# Side-chain recognition in a minibinder against TraB

The target was the bacterial conjugal transfer protein TraB.

Target sequence, possibly a single domain of the protein: MDKTTLQALQITKEIVVKFVETGRISPGNFAEHFGPIYREVLRTIGGQPPADAAADTAEPDGETP

Starting binder sequence: SNVFDKEDELFNIMHDFMDSILTIMARKGLLQKKGLENMKGVARGVFEEAISEYEAKGNKKAVKALKEKMEELLKFIDEKADELMAQQ

Folding the sequences together gives this model.
Amino acid sequence: MDKTTLQALQITKEIVVKFVETGRISPGNFAEHFGPIYREVLRTIGGQPPADAAADTAEPDGETP
Amino acid sequence: SNVFDKEDELFNIMHDFMDSILTIMARKGLLQKKGLENMKGVARGVFEEAISEYEAKGNKKAVKALKEKMEELLKFIDEKADELMAQQ
């Protein structure tokens, strides 16, 4: 998992916390919303969206120069 | 930039995340066992994706560390939720 992926998780955390505060995310729909939010954040900051939030993520340490 | 730094950072992010949303959900009276399983499922999925990536690379040390961190996070979620629901 690379730094861009970890940054995406950090940002997703902040977004989801806000959605929980406003009632847009609840325990019942939490899993349904997490993946799409994470994918959009990753696309915005890192470029390559995974097919699924838990799939095809981050570059391993071998990619770091 | 190796597994150690990333494992700790992943755990710290997810720990803070779960602590925050459990606290807010409990304040709203929304915290239930059914919803807890959904949140644990998401937490597990995040760690399992990282585990699968390092398994494919043959990095057994990273895999072991991530599995240990995943179990630690899942235990935290259960313990925090129990505390909060006892106060609801």

All structures and outcomes described here were predicted by a model, and none was measured in an experiment.

## The middle and start of the first helix

The first mutant, F17L, was a better predicted binder than the starting design. In the binder's first helix, F17 had lain against K13, V16, V17, F30 and F34 of the target. Leucine kept K13, V16 and F34 but gave up V17 and F30. Nearby, binder S20 replaced I21 against target V17, binder K28 gained a hydrogen bond to the backbone of target V20, and binder L30 lost touch with target P27. The smaller hydrophobic side chain may have let the helix settle more comfortably. This mutant became the template, the design on which the next substitution was made.

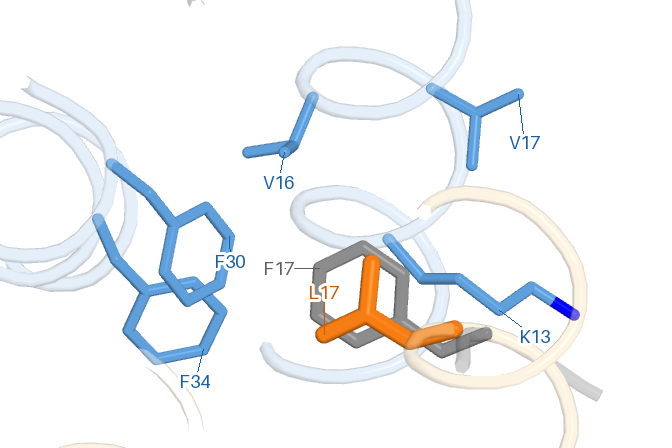
Binder substitution F17L beside target K13, V16, V17, F30 and F34, with the old side chain in gray, the new one in orange and target residues in blue. Only one of the repeated predictions is pictured each time, with dashes for its possible hydrogen bonds; only those that persist from model to model count as bonds in the text.

E7I, near the start of the same helix, gave a predicted gain. The glutamate had made no steady contact with the target, and isoleucine only grazed target M1, although binder E53 now packed against that methionine. A nonpolar neighbor may suit M1 better than a carboxylate does, but such light contact is only a partial explanation. I7 joined L17 in the template.

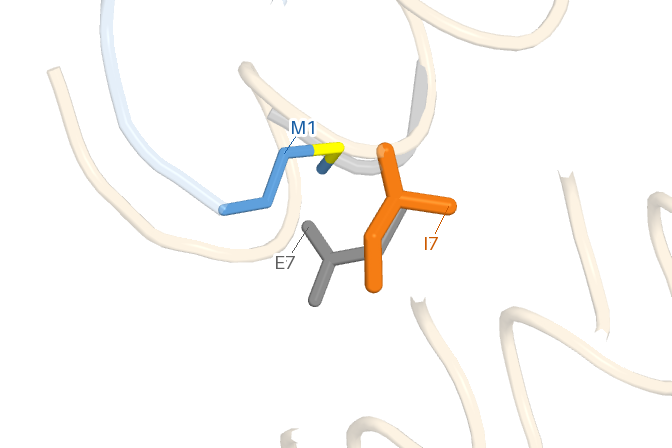
E7I beside target M1.

## Around the target's V20 and P27

K28R, at the far end of the first helix, made a poorer predicted binder than the template. Lysine had donated hydrogen bonds to the backbone of target V20 and E21. Arginine retained the bond and the packing at E21 but lost the bond to V20, and binder I21 also came away from V20. Since the charge was unchanged, the broad guanidinium group probably fitted these carbonyls less well than the compact amine. The template kept K28.

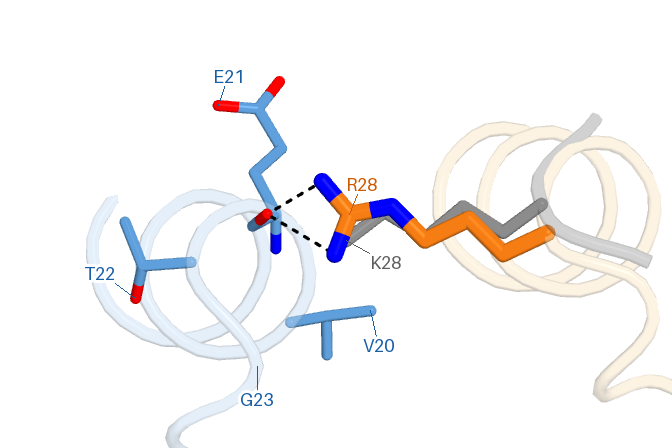
K28R with target V20, E21, T22 and G23, the old binder laid onto the new pose.

M25A, also in the first helix, brought a large predicted gain. Methionine had reached target V20, S26 and P27, whereas alanine touched only P27. With the long side chain gone, binder I21 and M39 both met target P27, and binder L17 reached target F30. In exchange, binder I21 left target V20, and binder K28 stopped packing on target E21 while keeping its hydrogen bonds. The methionine had plausibly acted as a spacer, holding its neighbors away from the proline and the aromatic ring. A25 was carried forward.

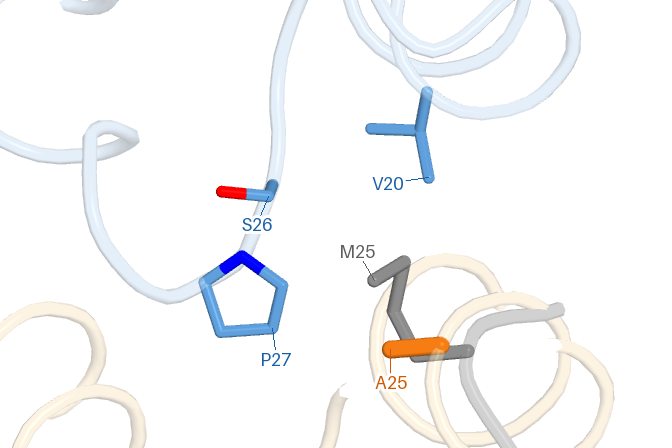
M25A among target V20, S26 and P27.

M39E, in the binder's second helix, left predicted binding about level with the new template. Methionine had contacted target P27 and F30, and glutamate retained only F30. The surrounding packing was redistributed: binder L17 left target V16 and F30, binder I21 exchanged target P27 for V20, and binder D16 and L30 came to rest on target K13 and P27, respectively. These changes may have offset one another. M39 stayed in the template.

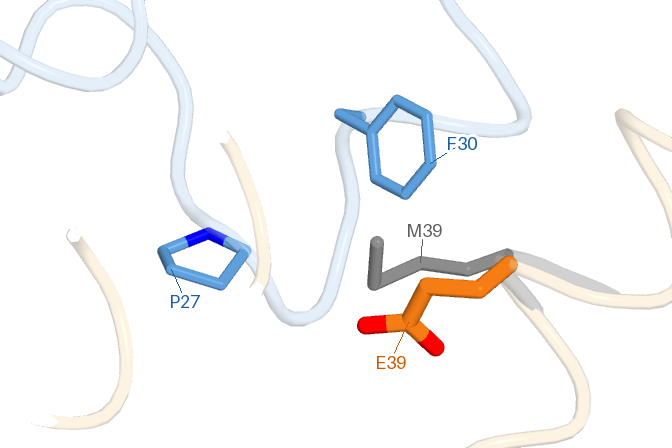
M39E next to target P27 and F30.

## The target's K13 and amino terminus

A predicted loss followed D16I in the first helix. Aspartate had formed a salt bridge with target K13, while isoleucine could only lie against the lysine. No other contact changed, which suggested that nonpolar packing was an inadequate substitute for the charge pair. The template retained D16.

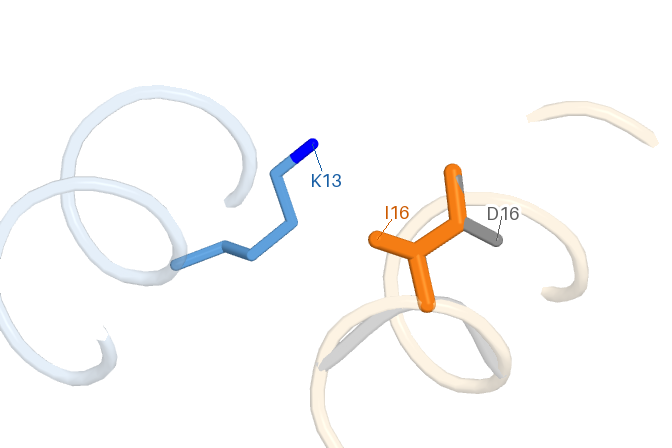
D16I and target K13, with the old binder superimposed on the new pose.

E53S, in the second helix, made no appreciable difference to predicted binding. Glutamate had packed on target M1 and formed a hydrogen bond to its backbone, whereas serine scarcely reached it. Chain ends are often mobile and exposed to water, so these interactions may have been worth little. The substitution was not adopted.

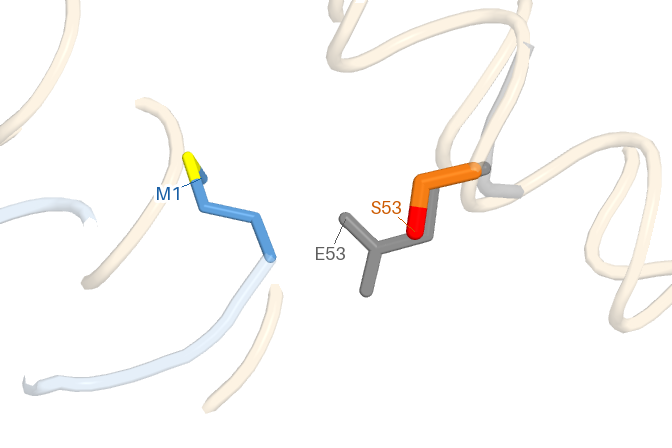
E53S and target M1, with the old binder superimposed on the new pose.

## The end of the first helix and the adjoining loop

With I24F, the design became a poorer predicted binder. Phenylalanine covered target V20 and E21, as isoleucine had, but binder K28, one helical turn away, lost its hydrogen bonds to the backbone of both. The bulkier ring seemed to preserve its own contacts at its neighbor's expense. I24 was kept.

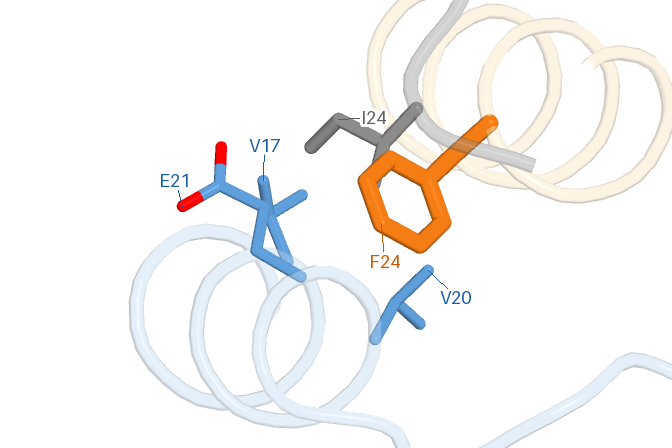
I24F against target V17, V20 and E21.

L31E, in the loop between the binder's first and second helices, was roughly neutral in the prediction. Leucine and glutamate alike only brushed target P27. The pose shifted, however, and backbone hydrogen bonds were lost from binder K28 to target V20 and from binder N38 to target P27 and G28. The contacts did not explain why these losses carried no evident cost. The template remained as it was.

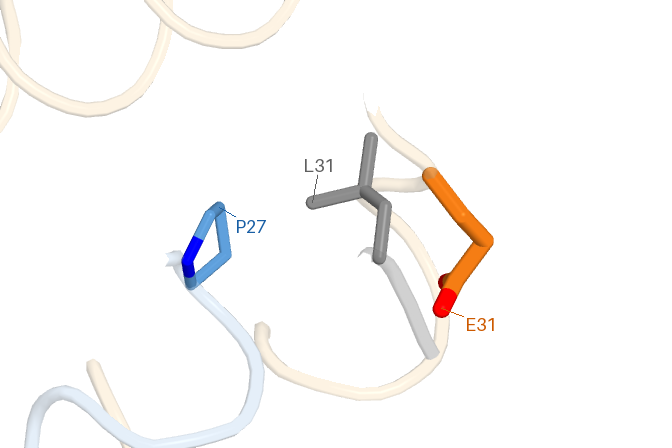
L31E near target P27.

I24L produced a predicted loss. Leucine still lay on target V20 and E21, but binder K28 lost its hydrogen bond to V20 while gaining packing on E21. Leucine and isoleucine are isomers, so shape appeared to matter here as well as bulk. Both replacements at position 24 disturbed K28, a possible common cause, although L31E had lost the same bond to V20 without penalty. Isoleucine again stayed.

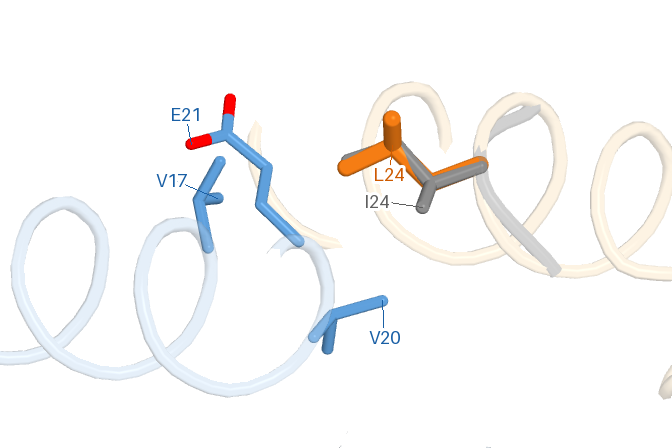
I24L with target V17, V20 and E21, the old binder overlaid on the new pose.

## Along the target's terminus and loop backbone

The I7Y mutant was a poorer predicted binder than the template. Tyrosine, like isoleucine, made only glancing contact with target M1, but binder Y54 lost both its packing on M1 and its hydrogen bond to that residue's backbone. The large ring may have disrupted the arrangement around the target's terminus. Of the glutamate, isoleucine and tyrosine compared at position 7, the aliphatic residue fared best and was retained.

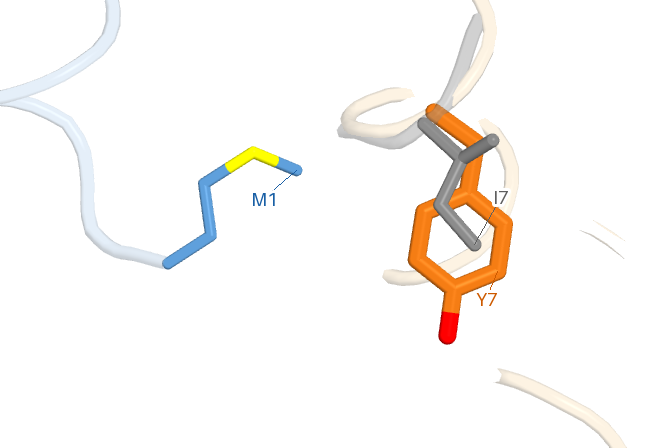
I7Y beside target M1, the old binder overlaid on the new pose.

K28H caused a large predicted loss. Where lysine had bonded to the backbone of target V20 and E21, histidine held no stable contact at all. Carbonyls at the end of a helix lack their usual partners and readily accept a positively charged donor, and histidine, being shorter and mostly neutral, was probably ill suited to that role. The order of the variants agreed with this reading: lysine reached both V20 and E21, arginine only E21, and histidine neither. K28 remained.

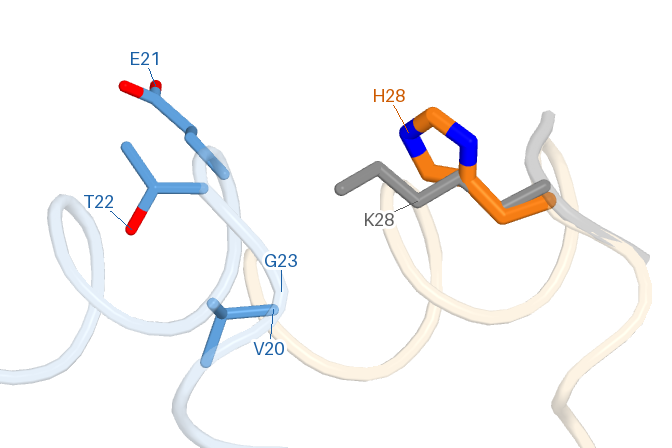
K28H with target V20, E21, T22 and G23.

Predicted binding was essentially unchanged by K57E in the second helix. Lysine had just skimmed target M1, and glutamate made no persistent contact. Binder E53 also ceased to pack on M1, an interaction that E53S had already suggested was dispensable. Position 57 seemed too peripheral for even a charge reversal to matter, and the template kept its lysine.

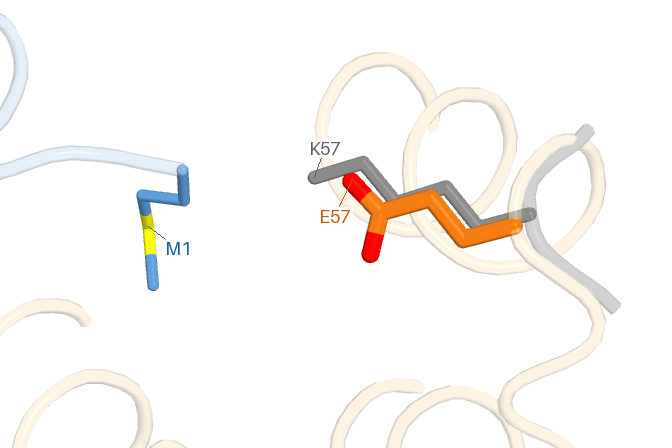
K57E and target M1.

N38S, in the second helix, resulted in a predicted loss. Asparagine had formed hydrogen bonds to the backbone of P27 and G28 in the target's loop, whereas the shorter serine bonded to the backbone of target A31. The new bond apparently did not make up for the hold on the loop. That inference was tentative, because L31E had shed the same asparagine bonds in a shifted pose at no clear cost. N38 was retained.

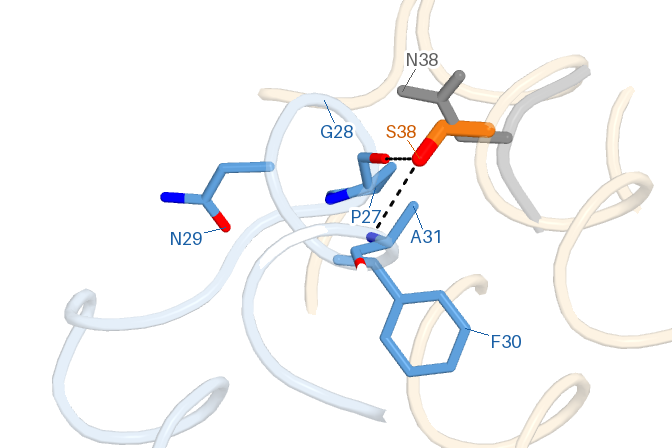
N38S alongside target P27, G28, N29, F30 and A31.

K57L gave neither a predicted gain nor a loss. The lysine's faint contact with target M1 disappeared, and leucine found no steady partner. Positive, negative and nonpolar side chains thus fared alike, as would be expected at the rim of an interface. The template was unaltered.

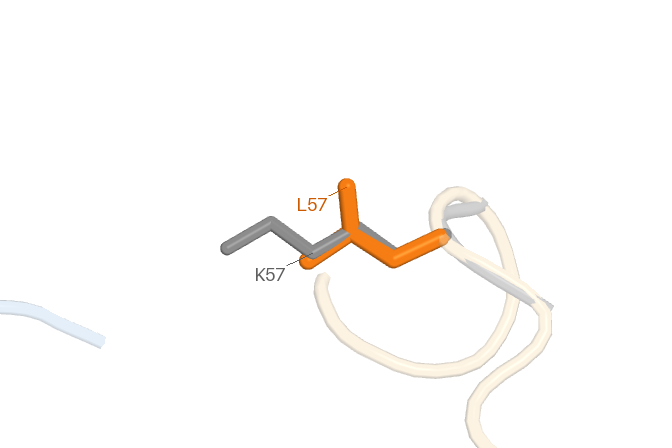
K57L, with the old binder laid onto the new pose and no target residue near enough to draw.

## The face of the target's first helix

I13Y made a far poorer predicted binder. From the binder's first helix, isoleucine had nestled among target L6, L9, Q10 and K13. With tyrosine, the binder could not be placed on the target with confidence, so no new contacts could be described. A large ring with a polar tip may not have fitted a site that accommodated a compact aliphatic group. The template kept I13.

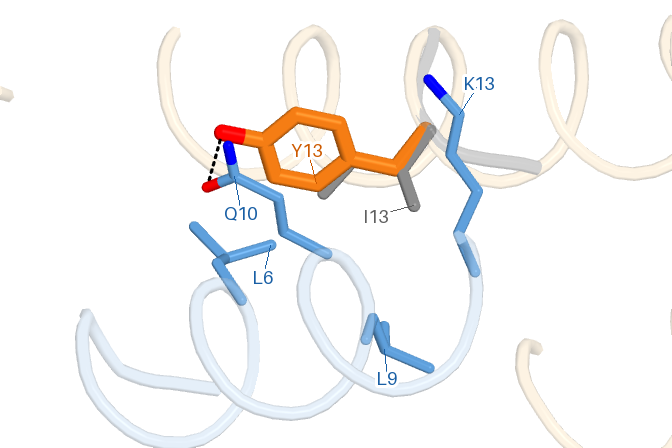
I13Y with target L6, L9, Q10 and K13.

## The interface as a whole

The best design in the series was E7I/F17L/M25A. It was a far better predicted binder than the starting design, and its interface was modelled with confidence.

Final binder sequence: SNVFDKIDELFNIMHDLMDSILTIAARKGLLQKKGLENMKGVARGVFEEAISEYEAKGNKKAVKALKEKMEELLKFIDEKADELMAQQ

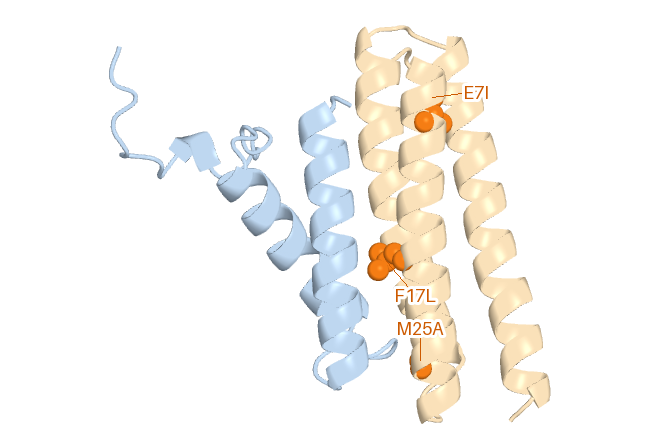
The final complex, with the target in pale blue, the binder in pale orange and the side chains that differ from the start as orange spheres.

The predictions favored a first helix with a hydrophobic face of modestly sized side chains. Binder I13 lay among target L6, L9, Q10 and K13, binder L17 against target K13, V16, F30 and F34, and binder I24 on target V20 and E21. An aromatic residue fared worse at each of these positions, and at 24 even leucine did. At 25, alanine was strongly preferred to methionine, apparently because it let binder I21 and M39 close on target P27. Binder L10, M18, V42 and V46 extended the nonpolar surface but, like I21, were never varied.

Around this core, the predictions favored polar groups of suitable reach and charge: aspartate at 16 to pair with target K13, lysine at 28 for the backbone of target V20 and E21, and asparagine at 38 for the backbone of target P27 and G28. Near target M1, isoleucine was the preferred residue at binder position 7. Binder positions 31, 39, 53 and 57 tolerated the substitutions tried without benefiting from them. The choices to avoid, as judged by predicted binding, were aromatic bulk at 7, 13, 17 and 24, a long side chain at 25, and replacements at 16, 28 or 38 that gave up the salt bridge or those backbone hydrogen bonds.